Side-chain substitutions in a nanobody against a bacterial RNA methyltransferase

The target is an RNA methyltransferase from the Terrabacteria group, or possibly one domain of it. Its site comprises a largely nonpolar patch of strands, the edge of a helix, and a long loop mixing prolines and valines with charged residues.

Target sequence: MAYDEDLAERVREALAAERDRAEKAMFGGLAVLLGGRMAVAVSGSGGLMVRVDPDEALGLLERPDVGPVVMRDRPTRGWVLVAPAALTDDDELRGWVERGAREARRAAPPARGRRPRGGGQR

Starting nanobody sequence: QVQLQESGGGLVQAGGSLRLSCAASGSISSFSYVGWYRQAPGKEREFVAAIFRSGDTLYRDSVKGRFTISRDNAKNTVYLQMNSLKPEDTAVYYCAALRERGFFGKHYWGQGTQVTVSS

Here is the predicted structure of the unmutated complex.
Amino acid sequence: MAYDEDLAERVREALAAERDRAEKAMFGGLAVLLGGRMAVAVSGSGGLMVRVDPDEALGLLERPDVGPVVMRDRPTRGWVLVAPAALTDDDELRGWVERGAREARRAAPPARGRRPRGGGQR
Amino acid sequence: QVQLQESGGGLVQAGGSLRLSCAASGSISSFSYVGWYRQAPGKEREFVAAIFRSGDTLYRDSVKGRFTISRDNAKNTVYLQMNSLKPEDTAVYYCAALRERGFFGKHYWGQGTQVTVSS
Repeated sequence: MAYDEDLAERVREALAAERDRAEKAMFGGLAVLLGGRMAVAVSGSGGLMVRVDPDEALGLLERPDVGPVVMRDRPTRGWVLVAPAALTDDDELRGWVERGAREARRAAPPARGRRPRGGGQR
Repeated sequence: QVQLQESGGGLVQAGGSLRLSCAASGSISSFSYVGWYRQAPGKEREFVAAIFRSGDTLYRDSVKGRFTISRDNAKNTVYLQMNSLKPEDTAVYYCAALRERGFFGKHYWGQGTQVTVSS
């Protein structure tokens, strides 16, 4: 499977009230977008990539089972990787998904081209 | 197949130093990052430090200023220099590496090396 389908369904349930939801299958994962901005992504290995406040990202690495996310050989300050062990409890999963959703909604237009300019891009 | 092998662990008094090494069977420069995690008895594994192919480094706050991660491509090794060690640093230390393929990569783990800091 390209991603953990059970985790994906749990993520969809946690985001059921969110508007302007989209999904994008990616090599090795499933990204979930809110308002055109990626909030979380489900890994094929069962982990969850979560958009976070860049100023909080390093502090979140202090949590058990949380690690850095790599993009283009660099650390990505606005993301953490949450291991499956930290996601077995639905309340914990919901907390992580809600954090990703909040940050996707709060994000200013991309500063360095990581995302299409102007939101609503298709 | 990639194999990672840690070495350099041991027993040291508080305030002391150790240098951990992580040697790879393939080229260490082929990984998107190489990092160190640790697990104390009865606790979950936690991030310690990482060095990325870009040269960027990250550190857990509690080790920042005391630990330094570095890479020697010629020796195909990543090092963790641990200074000013505290009893709370006692753990099994694991080397981890990520070979990125697309957005999600494959992690490789070493077997671990024990670090014990006595007061």

All structures here are computed, and each change in binding is a model's estimate, not a measurement. Numbering is sequential along each chain and follows no antibody scheme. Every trial modifies the reference, the best design so far, and is compared with it.

1. Relative to the reference, p.Phe52Val is predicted to bind far worse. In CDR2, Phe52 lies against Pro68, Val70, Asp73, Arg74 and Pro75 of the target's long loop. The variant cannot be placed reliably on the target, probably because valine is too short to cover the surface that the ring spans.

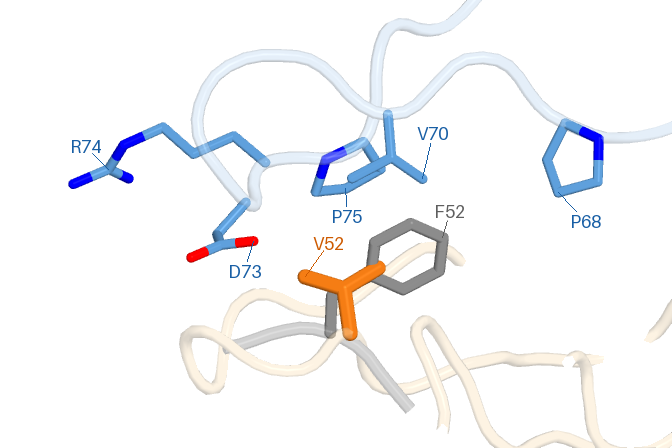
Close-up of p.Phe52Val, with the old side chain gray, the new one orange, and target Pro68, Val70, Asp73, Arg74 and Pro75 blue. The close-ups each come from a single predicted structure, whose polar contacts are dashed; the description keeps to bonds found in a majority of the models.

2. When p.Tyr33His is introduced, the modelled complex is far weaker. Tyr33 of CDR1 rests on target Val70, and with histidine no dependable binding mode emerges. The smaller, more polar ring is presumably a poorer partner for valine's methyl groups.

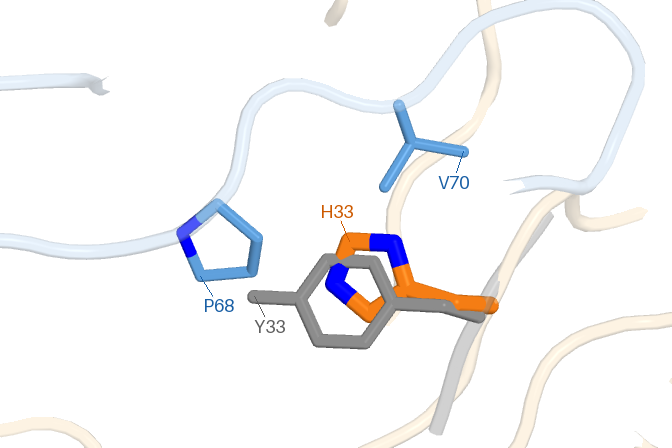
The p.Tyr33His substitution beside target Pro68 and Val70.

3. The pair p.Leu58Tyr and p.Leu98Arg is predicted to be a large setback. Binder Leu58 in CDR2 touches target Pro75, and Leu98 in CDR3 touches target Val70. The variant's placement is uncertain. Added bulk or added charge could disturb these nonpolar contacts, but the two effects cannot be separated.

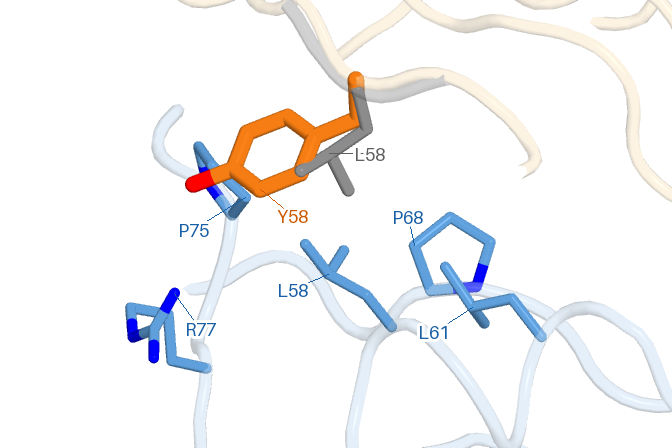
The p.Leu58Tyr substitution, overlaid on the reference pose, near target Leu58, Leu61, Pro68 and Pro75.

4. For the p.Phe104Met variant, the computed strength of binding shrinks. Phe104 of CDR3 covers target Gly28, Gly29, Ala41, Val42, Ser43 and Met49. Glycines leave backbone exposed, and a flat ring may suit that surface better than a flexible chain, although the variant yields no trustworthy geometry to confirm this.

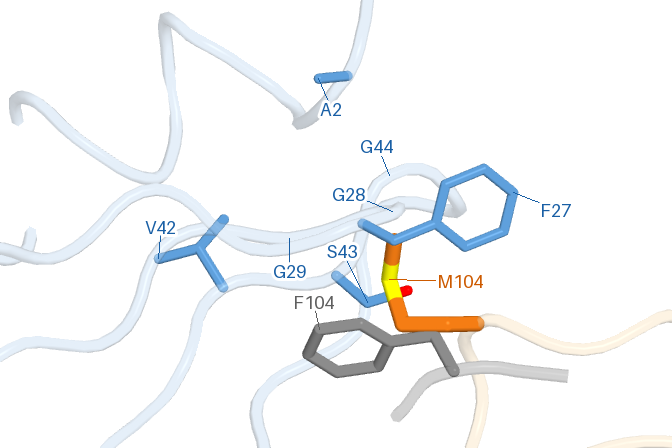
The p.Phe104Met variant, overlaid on the reference pose, near target Gly28, Gly29, Val42 and Ser43.

5. For the p.Leu98Tyr variant, predicted binding improves, and it becomes the reference. Tyrosine keeps leucine's contact with target Val70, perhaps offering it a broader face. Elsewhere, binder Leu58 shifts from target Pro75 to Leu61 and Pro68, and framework Glu44 meets target Asp65, so part of the gain may come from a resettling of the interface.

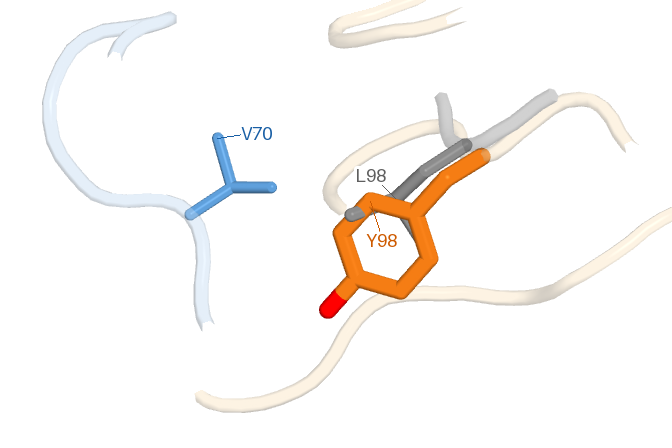
The p.Leu98Tyr substitution beside target Val70.

6. Relative to the reference, p.Gly102Leu is expected to bind worse. This CDR3 glycine only grazes target Phe27, whereas leucine lies against it. However, binder Phe103 loses its backbone hydrogen bond to Phe27 and its contact with target Ala41, and binder Phe104 leaves target Val42. Glycine may allow a loop shape that seats both rings.

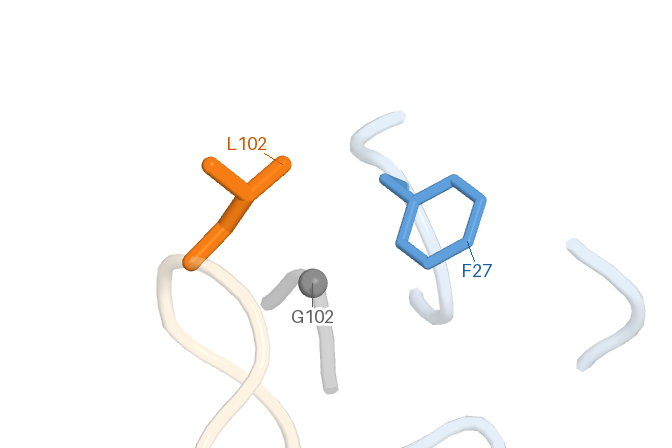
The p.Gly102Leu substitution beside target Phe27.

7. With p.Asp56Thr, the predicted complex is much weaker. Asp56 of CDR2 forms a salt bridge with target Arg74 and touches Pro75, while neutral threonine keeps only the proline contact. The lost charge pairing plausibly contributes, as may the withdrawal of binder Phe103 from target Ala41 and the Phe27 backbone.

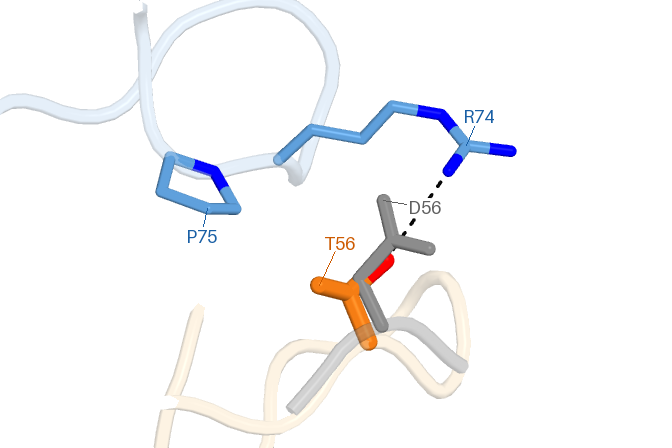
The p.Asp56Thr substitution beside target Arg74 and Pro75.

8. The substitution p.Thr57Leu is a predicted improvement and is carried forward. Neither residue at this CDR2 position touches the target consistently. Binder Glu100 gains contact with target Val70 and Met71 and a hydrogen bond to the Arg72 backbone, while binder Phe103 loses its bond to target Phe27. The effect appears indirect, and the contacts do not reveal its cause.

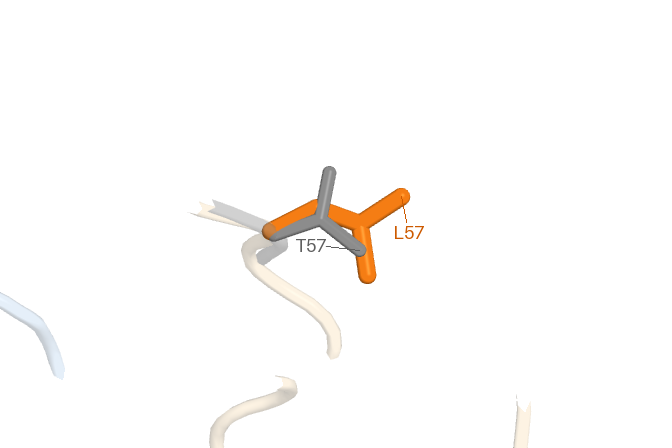
The p.Thr57Leu substitution, with no target residue close enough to draw.

9. For the p.Leu58Ile variant, the modelled strength of binding falls. The binder's leucine contacts target Leu61 and Pro68, whereas isoleucine meets target Leu58 and Pro75. In CDR3, Phe103 also parts from target Trp79, and Phe104 from target Met26. The isomers are similarly hydrophobic, so the position of the branch probably matters.

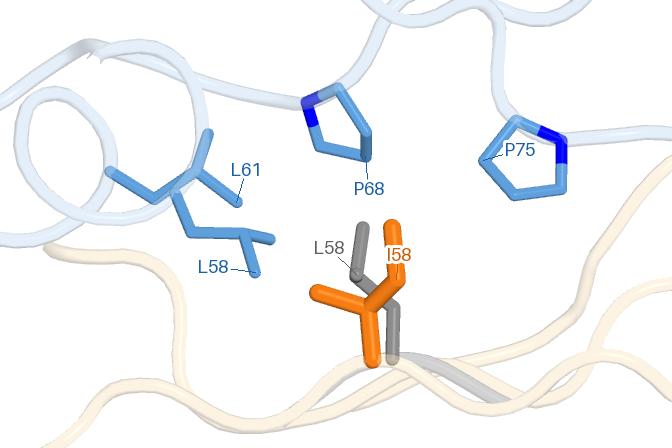
The p.Leu58Ile substitution among target Leu58, Leu61, Pro68 and Pro75.

10. For the variant carrying p.Tyr98Lys and p.Glu100Ser, predicted binding deteriorates sharply. Lysine exchanges the ring's packing against target Val70 for a hydrogen bond to its backbone. Serine gives up glutamate's contacts with target Val70 and Met71 and its bonds to the Arg72 and Asp73 backbone. As in trial 3, a cation may suit position 98 poorly, but neither trial isolates it.

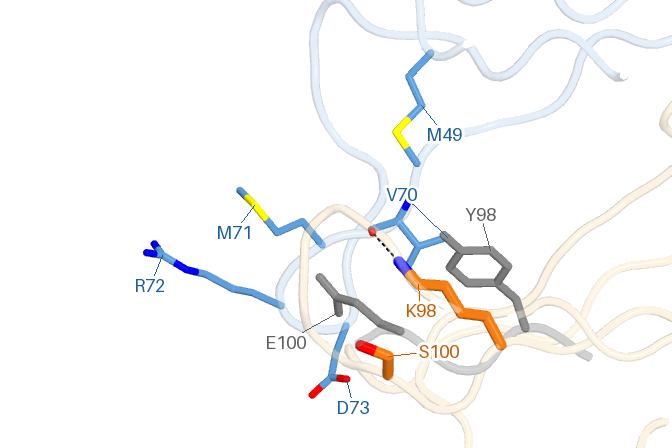
The p.Tyr98Lys and p.Glu100Ser substitutions near target Val70, Met71, Arg72 and Asp73.

11. Relative to the reference, p.Glu100Gly is computed to bind far worse. Glycine retains none of glutamate's hold on the target loop from Val70 to Asp73, and binder Phe103 slips from target Ala41 and Met71. On this trial alone, either the missing side chain or a more mobile CDR3 could be responsible.

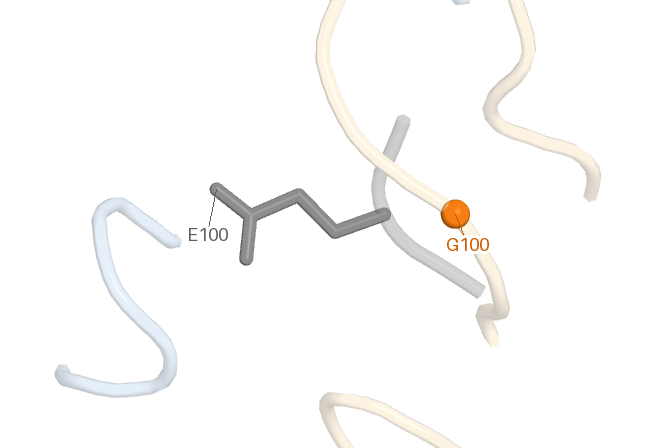
The p.Glu100Gly substitution, with the old binder overlaid on the new pose and no target residue near enough to draw.

12. When p.Phe52Ala is introduced, the complex is predicted to be far weaker. A methyl group replaces the ring that spans target Pro68, Val70 and Asp73 to Pro75, and no credible arrangement results. Together with trial 1, this suggests that hydrophobic character without reach is insufficient here.

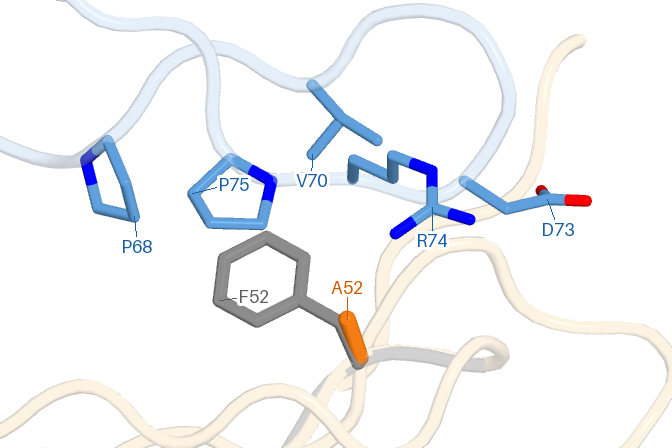
The p.Phe52Ala variant, overlaid on the reference pose, near target Pro68, Val70 and Asp73 to Pro75.

13. The pair p.Glu100Ala and p.Lys106Asn is an expected improvement, and both enter the reference. Alanine, like glycine, loses glutamate's loop contacts, so those appear dispensable. It may remove repulsion from target Asp73 while restraining the backbone more than glycine does. Binder residue 106 only brushes target Ser45 before and after, and neither substitution can be credited alone.

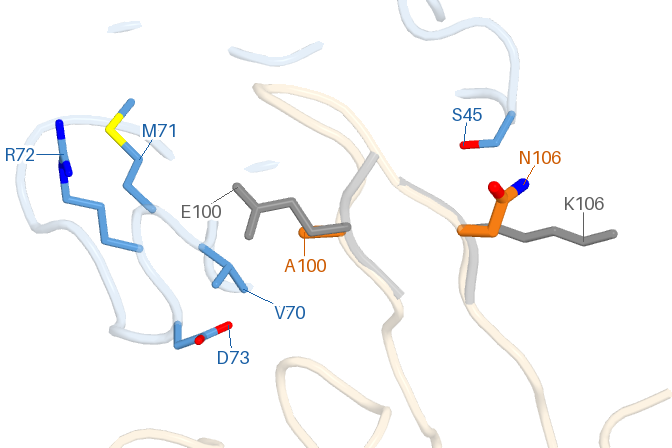
The p.Glu100Ala and p.Lys106Asn substitutions with target Ser45 and Val70 to Asp73.

14. For the p.Phe103Val variant, the predicted strength of binding shrinks greatly. Phe103 sits among target Met38, Ala41, Met49, Met71 and Trp79, whereas valine reaches only Met26 and Met49. Pliable methionines mould well around aromatic rings, and valine probably leaves much of this hollow empty.

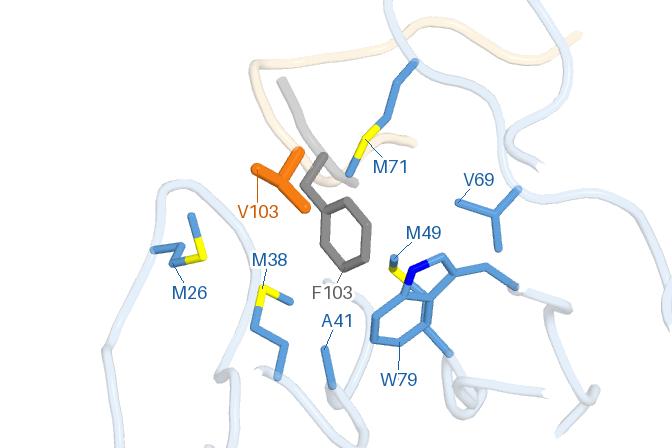
The p.Phe103Val substitution among target Met26, Met38, Ala41, Met49, Met71 and Trp79.

15. For the p.Gly105Tyr variant, modelled binding deteriorates steeply. The backbone hydrogen bond to target Ser45 persists, the new ring reaches target Leu81, and binder Phe103 gains contact with target Met26, Phe27 and Gly28. Yet binder Phe47 and Leu58 both lose target Pro68, and the latter also loses Leu61. Bulk in CDR3 may tilt the nanobody away from that side of the site.

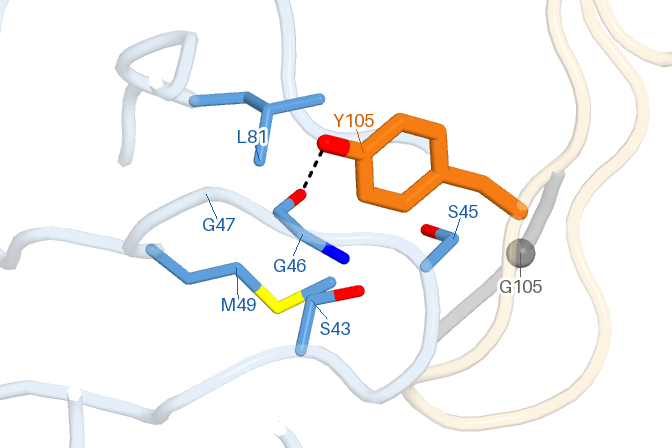
The p.Gly105Tyr substitution near target Ser43, Ser45, Met49 and Leu81.

16. Relative to the reference, p.Phe52Met with p.Arg101Asn is predicted to bind far worse. Methionine keeps target Val70 and Pro75 but loses Pro68, Asp73 and Arg74, and binder Ser54 loses its backbone-to-backbone bond with Asp73. Binder residue 101 touches target Phe27 in either form. Loss of the ring is the likelier cause, though this trial does not isolate it.

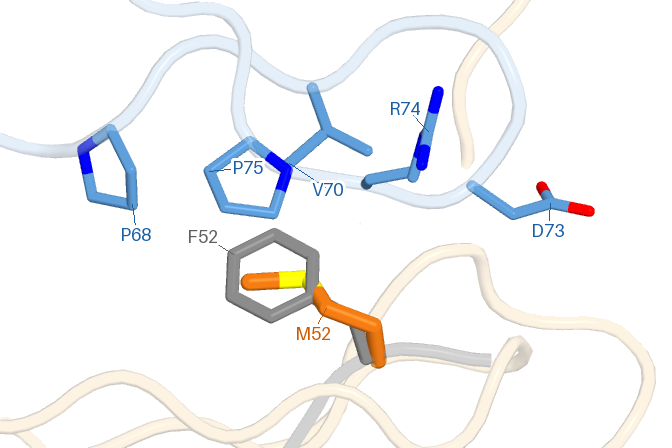
The p.Phe52Met substitution beside target Pro68, Val70 and Asp73 to Pro75.

The best design is that of trial 13. It carries p.Thr57Leu, p.Leu98Tyr, p.Glu100Ala and p.Lys106Asn and is predicted to bind far better than the start, with a confidently modelled interface.

Final sequence: QVQLQESGGGLVQAGGSLRLSCAASGSISSFSYVGWYRQAPGKEREFVAAIFRSGDLLYRDSVKGRFTISRDNAKNTVYLQMNSLKPEDTAVYYCAAYRARGFFGNHYWGQGTQVTVSS

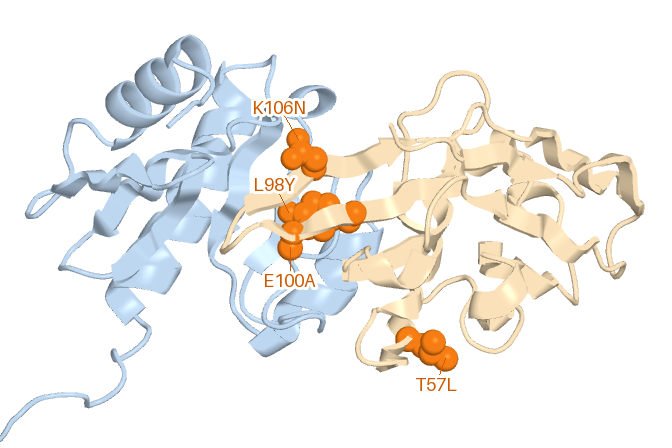
The whole final complex, with the target pale blue, the binder pale orange, and side chains that differ from the start as orange spheres.

The predictions favor a binder that brings aromatic rings to two surfaces. Its Phe52, Tyr33 and Tyr98 gather on the target loop around Val70, while its Phe103 and Phe104 cover the methionine-rich strands and adjoining glycines. Binder Phe47 and Leu58 add nonpolar contact at target Leu61 and Pro68. At the polar rim, binder Arg53 and Ser54 engage target Asp73, and binder Arg60 pairs with target Glu62, although no trial varies them. Aspartate is preferred to threonine at binder position 56, even though its salt bridge is absent from the final model.

Among the binder's supporting positions, the predictions favor leucine at 57, glycine at 102 and 105, and alanine at 100 together with asparagine at 106. They disfavor smaller or nonaromatic replacements for the central rings, isoleucine at 58, glycine at 100, and possibly positive charge at 98. They also disfavor bulk on either side of the CDR3 phenylalanines, where a new local contact comes at the expense of others.